The starting design is a helical minibinder of 87 residues that has no well-defined position on its target, an acyl-CoA transferase from Pseudomonadota.

Target sequence: MTTPRETILAALHARLSALPATALRGEVLPERVPAEGLLILRDGEPGEPEVTLSPLRYHYQHRAEIEAVVQGADRDAAFDTLTASIGAALSADRTLGGLCDWVKAEAPRPVDLPIDGAASLKAAVIPVVLHYSTSAVDVPT

Starting design: SIEELKDEFERQFAILIRAFKHYKETGDPAGFERQKDELINFAKENLSLEQIREWMKEMLEVAKERLTDEEYKEVVKILKEELKKLA

Predicted complex (target, then binder):
């Protein structure tokens, strides 16, 4: 049985895969950044749930991350375009087709990349908060 | 910070809507009433009325995707009455 966590993360990855950039999940950063840009979904953690009764539910604010990387002379414009497309995709479907209660991307955070040629890259981490609940506690396996 | 307050508001609001759906499905309002009181108390202690109106409007637009038209109208009415008590 697929957990709600996995179902929701797979749906998020699918939405990113519909964008023009290459979208990976959980992969190491490749040595070459694709010309169209690169997104890597990091699953992140469900965190501590809030528990409510009548009925018993476990409510998570699951923090995932999207690593976004662009390259080239026009990387500032490419980055702006890529992050705008992420924001538009999530705003158009704020519940991932009804799979979660609410999805929200936060402002990009710049990062340095540990690869050759990083000076021609622009990279950031975009936190994504997934709100969902379960009837059972989400435990790591 | 204001970002931490918004995160908490969003967390409580998501729980509120799920409790409302439970109430409409079963007829038992207890969880919804408790969560409503918690959200209103949090908002009253931490936010301006303008922030409450703005954030509640945003979250209700999302909630509309999870509710029937009649459920949406009902929860909007309930929350508007709570805001009137704060004014």

All structures and shifts in binding described here are computed predictions, unconfirmed by measurement. Each mutant is made from, and compared with, the best design so far, called the template. Changes are always in the binder.

## Mutant 1: H22M and Q35V

The H22M/Q35V variant is predicted to bind the target worse. A polar side chain becomes hydrophobic in each of helices 1 and 2, but neither design docks reliably, so contacts cannot explain the decline. The starting design remains the template.

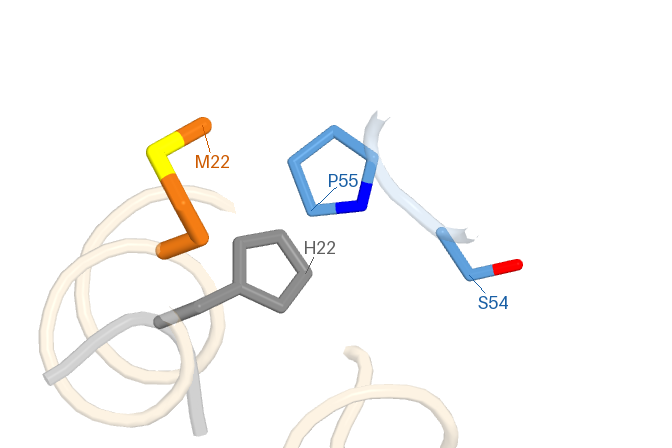
H22M with target S54 and P55, showing the old side chain in gray, the new one in orange and target residues in blue. In every panel, a dashed line is a polar contact in that particular model; the discussion ignores those that don't recur across predictions.

## Mutant 2: R11H and D22 in place of H22

With R11H and H22D, the binder is expected to bind far more readily, and helix 1 now has a defined place on the target. H11 hydrogen-bonds to target E50 and rests against target H59 and Q61. D22 lies against target P55 and R57, forming a salt bridge with the arginine. Both new side chains suit their partners, but their contributions cannot be separated. This mutant becomes the template.

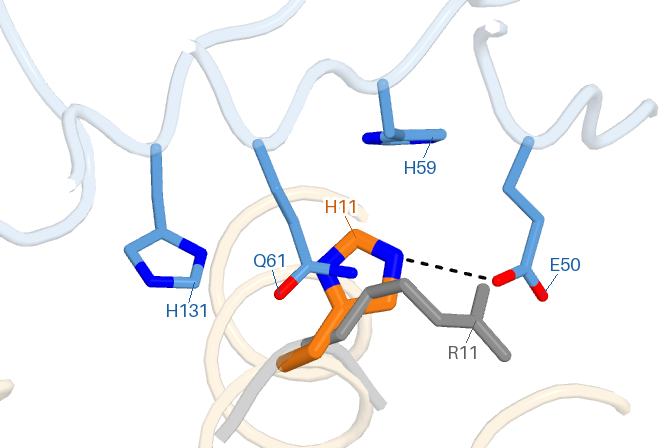
R11H with target E50, H59, Q61 and H131.

## Mutant 3: H11P and V62I

Applied to the template, H11P and V62I strongly disfavor predicted binding. The binder sits differently: P11 only grazes target V51, in place of histidine's contacts with target E50, H59 and Q61. In helix 3, V62 lies against target R94 and W102, whereas I62 has no lasting partner. Proline may distort helix 1, although this pair does not isolate it. Neither change is kept.

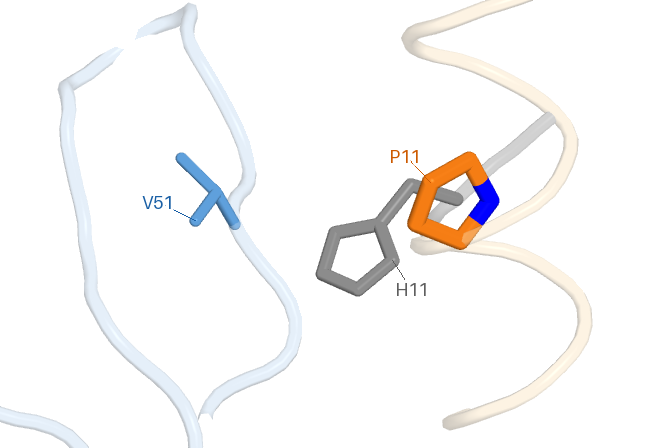
H11P with target V51, the old binder overlaid on the new pose.

## Mutant 4: H11Y and A14R

Introducing H11Y and A14R gives no appreciable shift in computed binding. Y11 lies against target E50 and Q61 and hydrogen-bonds to the backbone of target H59. R14 reaches target W102 and H131, where alanine only brushes H131. Elsewhere, binder M59 and E65 lose contact with target W102 and R94, respectively, while a like-charge approach between binder D7 and target E106 disappears. Gains and losses may cancel, and the template is unchanged.

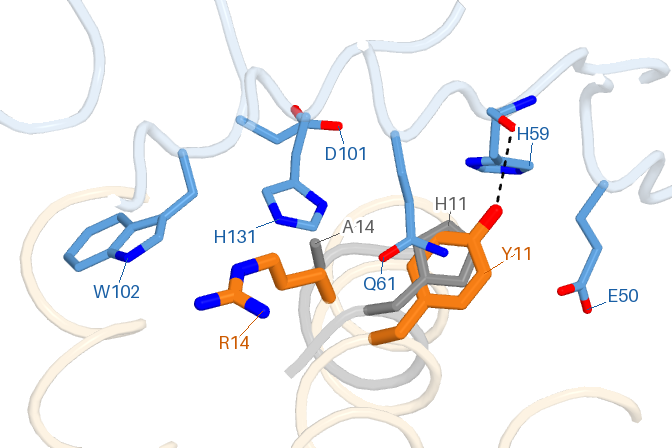
H11Y and A14R with target E50, H59, Q61, D101, W102 and H131.

## Mutant 5: A14F and R66F

The A14F/R66F variant is modelled to bind about as well as the template. F14 gains packing against target W102 and H131. In helix 3, F66 also meets W102, but gives up arginine's contact with target T95, hydrogen bond to the target G98 backbone and salt bridge with target D101. Binder D7 also loses its salt bridge to target K104. Aromatic packing may offset these polar losses. Neither change is kept.

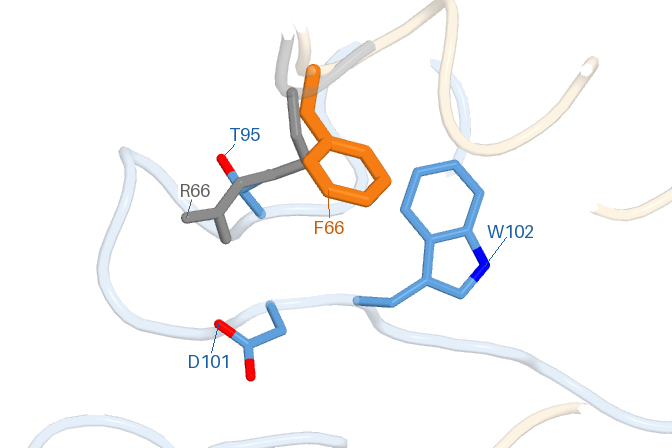
R66F with target T95, D101 and W102, the old binder overlaid on the new pose.

## Mutant 6: R18K

Carrying R18K, the binder is predicted to bind less readily. Both side chains extend from helix 1 against target R57 and H59, despite the positive charge on R57, but only arginine forms a salt bridge with target D101. The shorter lysine probably cannot span this site as well, and a new hydrogen bond from binder H11 to target Q61 does not compensate. R18 stays.

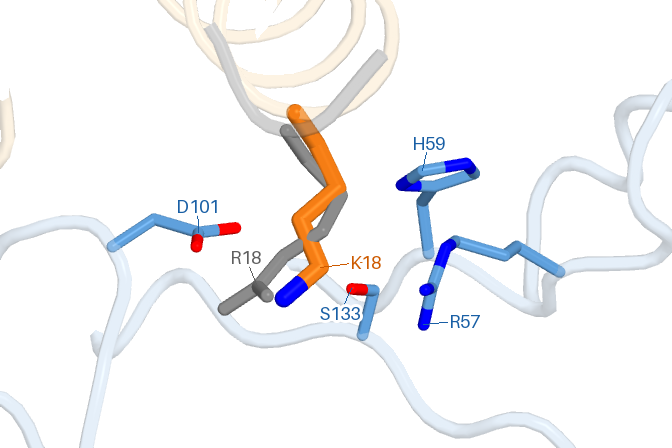
R18K with target R57, H59, D101 and S133.

## Mutant 7: H11P

Applied alone, H11P strongly disfavors modelled binding. The binder again shifts, exchanging histidine's contacts with target E50, H59 and Q61 for glancing ones with target V51 and T52. Proline is therefore damaging without V62I, plausibly because it lacks both a polar side chain and the backbone NH that supports a helix. H11 stays.

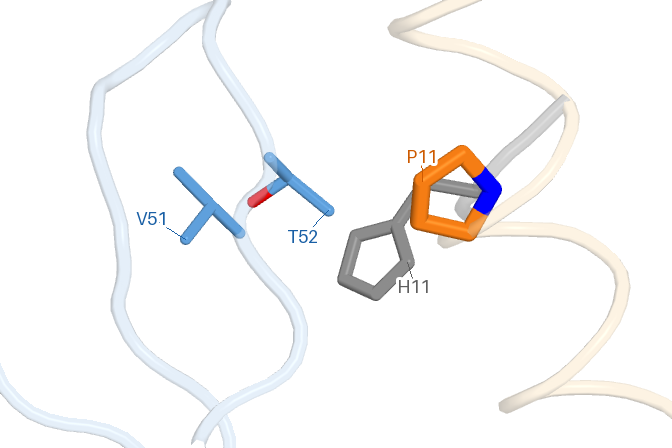
H11P with target V51 and T52, the old binder overlaid on the new pose.

## Mutant 8: G31V

Introducing G31V brings a large decline in predicted binding. G31, in helix 2, just skims target loop residues L53 and S54. Valine instead presses against target T52, and binder R34 loses its hydrogen bond to the target L53 backbone. The branched side chain may hold the helix away from the loop. Glycine is retained.

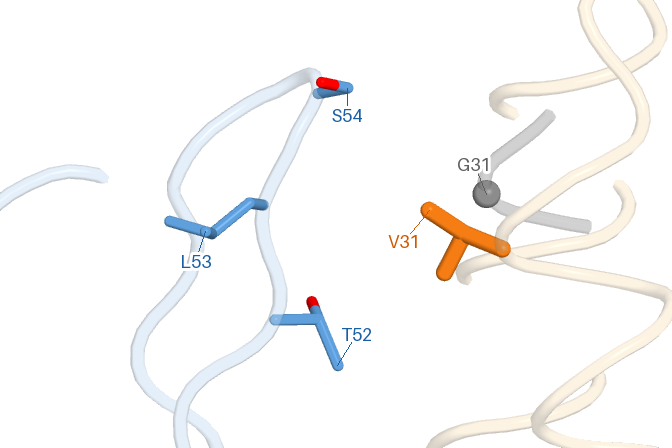
G31V with target T52, L53 and S54.

## Mutant 9: D22P and R34K

The D22P/R34K variant is expected to bind far worse, and it cannot be placed reliably on the target. In the template, D22 pairs with target R57 and R34 hydrogen-bonds to the target L53 backbone. Replacing both may release the binder from this region, and proline may also disturb helix 1. Both changes are discarded.

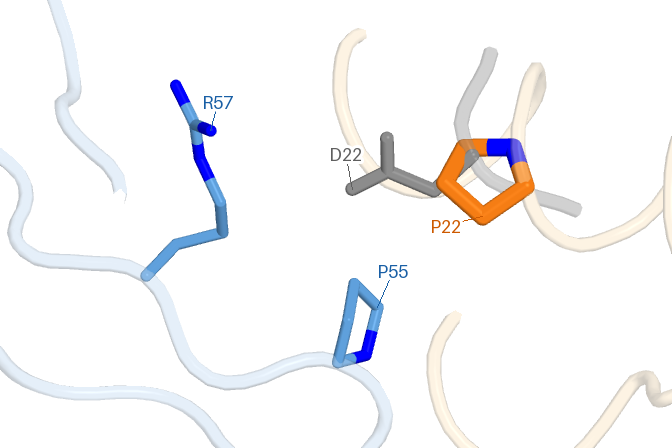
D22P with target P55 and R57.

## Mutant 10: E3R and A14I

With E3R and A14I, both in helix 1, the binder is predicted to bind far more readily. Alanine's faint contact with target H131 gives way to isoleucine packing against target D101 and W102, which suggests better filling of the space beside the tryptophan. Position 3 has no persistent target contact before or after, but its charge reversal may still contribute. The pair enters the template.

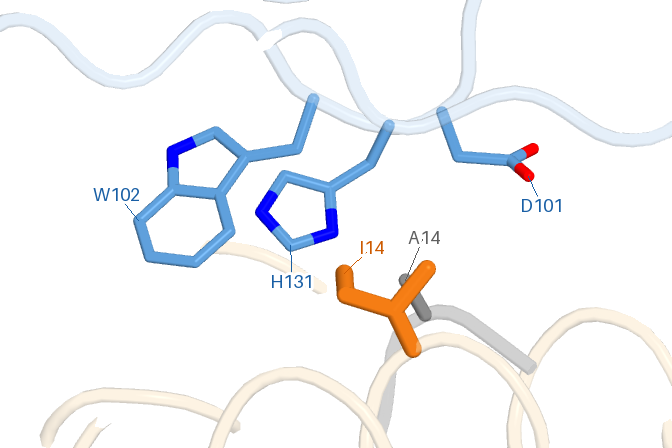
A14I with target D101, W102 and H131.

## Mutant 11: I15D and R66S

Applied to the template, I15D and R66S strongly disfavor computed binding, leaving no dependable binding position. In the template, I15 in helix 1 lies against target E50 and H59, and R66 against target T95 and D101. Aspartate would put a negative charge beside E50, while serine may be too short to replace arginine. Either could be responsible, and neither is kept.

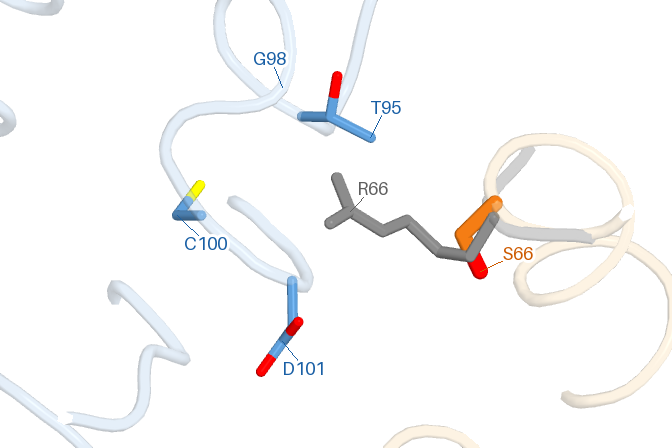
R66S with target T95, G98, C100 and D101, the mutant overlaid on the template's pose.

## Mutant 12: D22R and R66H

Introducing D22R and R66H produces a steep decline in predicted binding. R22 still touches target P55 but loses the salt bridge to target R57, which it may now repel. H66 leaves target T95, though it contacts target D101 and hydrogen-bonds to its backbone. Binder R18 also comes away from target R57 and H59. The charge reversal is a plausible cause, but is not isolated. The template stands.

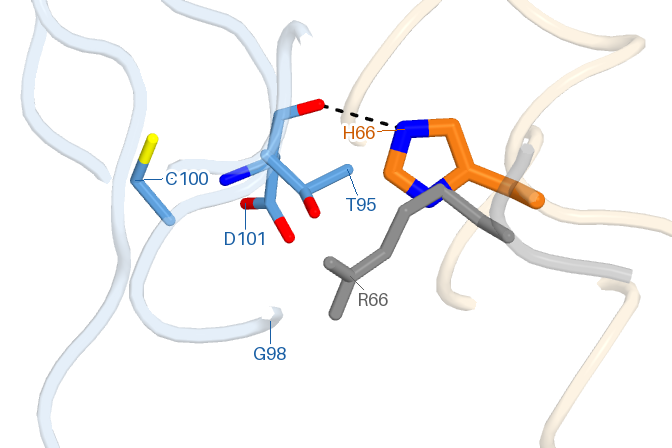
R66H with target T95, G98, C100 and D101.

## Mutant 13: R18M

The R18M variant is modelled to bind worse. Methionine removes the like-charge approach to target R57, but also the packing against target R57 and H59, and it touches target D101 without forming a salt bridge. Because lysine also loses that bridge, pairing with D101 appears to be what favors arginine. R18 is retained.

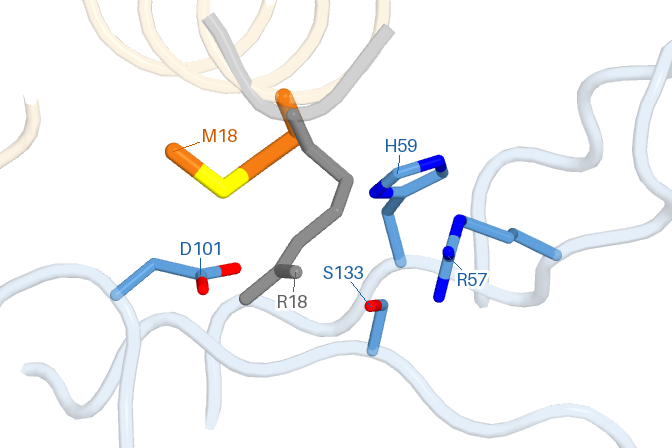
R18M with target R57, H59, D101 and S133.

## Mutant 14: D22N

Carrying D22N, the binder is expected to bind less readily. Asparagine loses the salt bridge with target R57 and only brushes target S54 and P55. Binder R18 moves from target R57 and H59 to hydrogen-bond with target S133. Since asparagine and aspartate are similar in size, the negative charge is probably what matters. D22 stays.

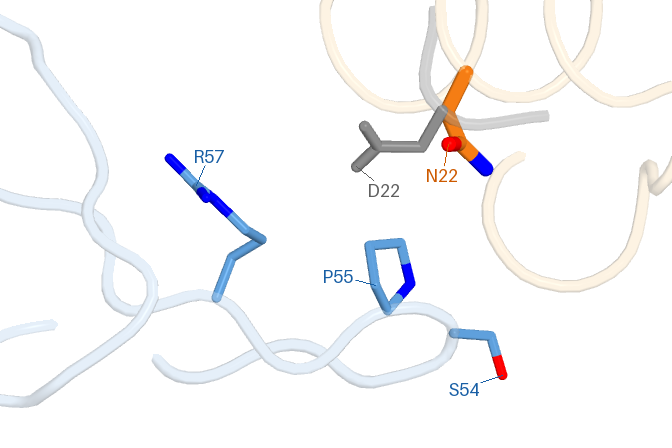
D22N with target S54, P55 and R57.

## Mutant 15: G31N and R66E

Applied together, G31N and R66E strongly disfavor predicted binding, and no clear docking position remains. Asparagine adds bulk where glycine approaches target L53 and S54, while glutamate would bring a like charge toward target D101. Crowding, repulsion or both may be at work. Neither change is carried forward.

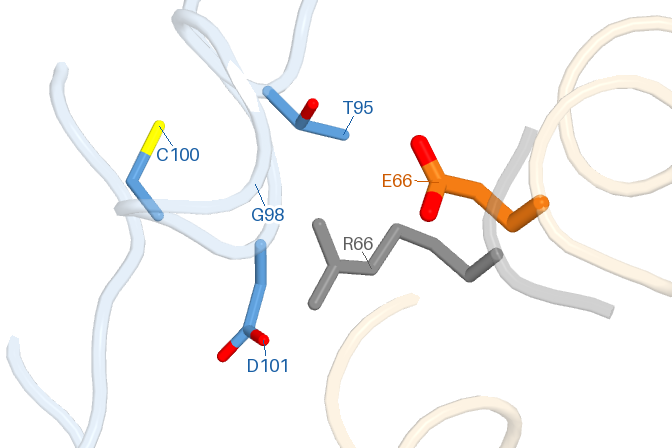
R66E with target T95, G98, C100 and D101.

## Mutant 16: A19M

Introducing A19M gives an improvement in computed binding. Alanine at this helix 1 position has no lasting target contact, whereas methionine reaches target T52. Other binder residues gain too: I14 meets target H131, R18 packs against target D101, and R34 hydrogen-bonds to target S54. The flexible hydrophobic side chain may fill a gap and help seat the binder. M19 joins the template.

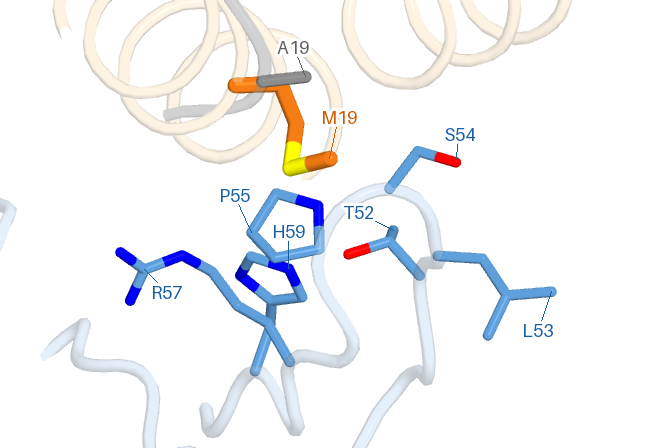
A19M with target T52, L53, S54, P55, R57 and H59.

## Mutant 17: R66M

The R66M variant is predicted to bind about as well as the template. Methionine keeps the packing against target D101 but loses the salt bridge and backbone hydrogen bond to it. Binder H11 and R18 also lose contact with target H59. The tolerance suggests that a long side chain can serve at position 66 without a positive charge. The template keeps R66.

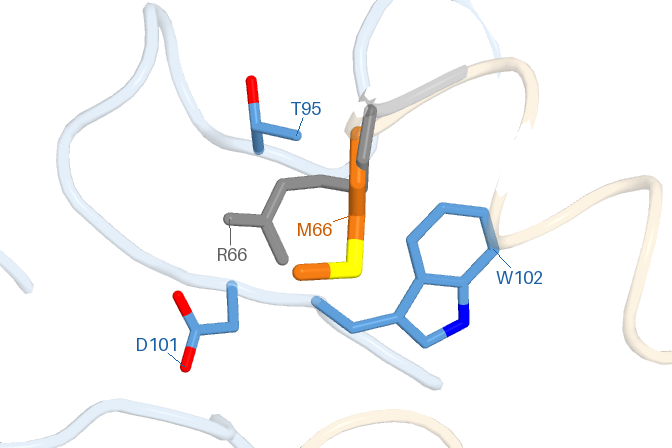
R66M with target T95, D101 and W102.

## Mutant 18: I14Q and R66H

With I14Q and R66H, the binder is modelled to bind far less readily and has no settled position. Glutamine would place a polar amide where isoleucine meets the rings of target W102 and H131. Histidine is shorter than arginine and mostly neutral, so it may pair poorly with target D101. Neither change is tested alone, and both are discarded.

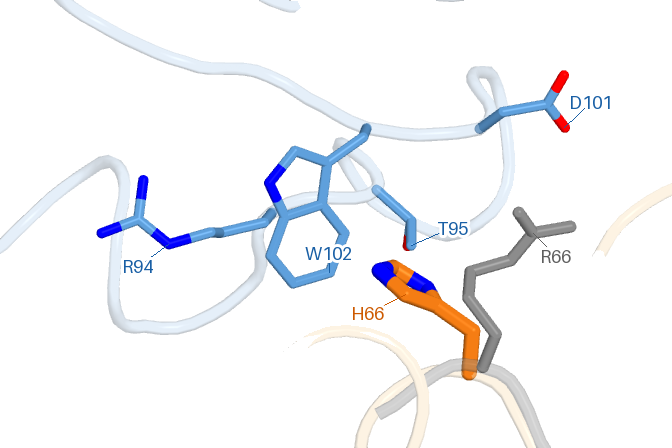
R66H with target R94, T95, D101 and W102, the mutant overlaid on the template's pose.

## Final design and target preferences

The best design is mutant 16, which carries E3R, R11H, A14I, A19M and H22D. It has a confidently modelled interface and is predicted to bind far better than the starting design.

Final sequence: SIRELKDEFEHQFIILIRMFKDYKETGDPAGFERQKDELINFAKENLSLEQIREWMKEMLEVAKERLTDEEYKEVVKILKEELKKLA

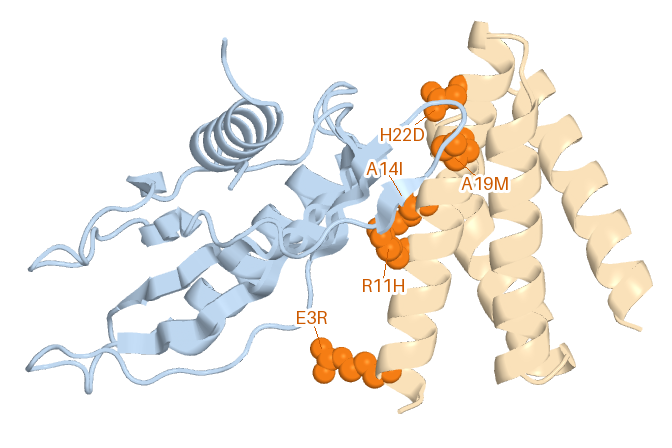
The final complex, with the target in pale blue, the binder in pale orange and side chains that differ from the start as orange spheres.

The predictions favor an interface carried mainly by helix 1. Its best-supported charge requirements are arginine at 18, paired with target D101, and aspartate at 22, paired with target R57. Hydrophobic side chains supply the packing: M19 against target T52, I14 against target W102 and H131, and I15 against target E50 and H59, although only M19 is tested alone. Position 11 suits a polar ring beside target H59 and Q61, either histidine or possibly tyrosine. In the final model, binder R3 and E10 add salt bridges to target E106 and K104, respectively.

In helix 2, the predictions favor glycine at 31, with R34 hydrogen-bonding to the target loop at L53 and S54. In helix 3, V62 rests against target W102, and position 66 accepts arginine or methionine against target D101.

The clearest things to avoid are proline at 11, valine's bulk at 31, and loss of the salt bridges at 18 or 22. Paired changes also argue, less certainly, against glutamine at 14, an acid at 15, and serine, histidine or glutamate at 66.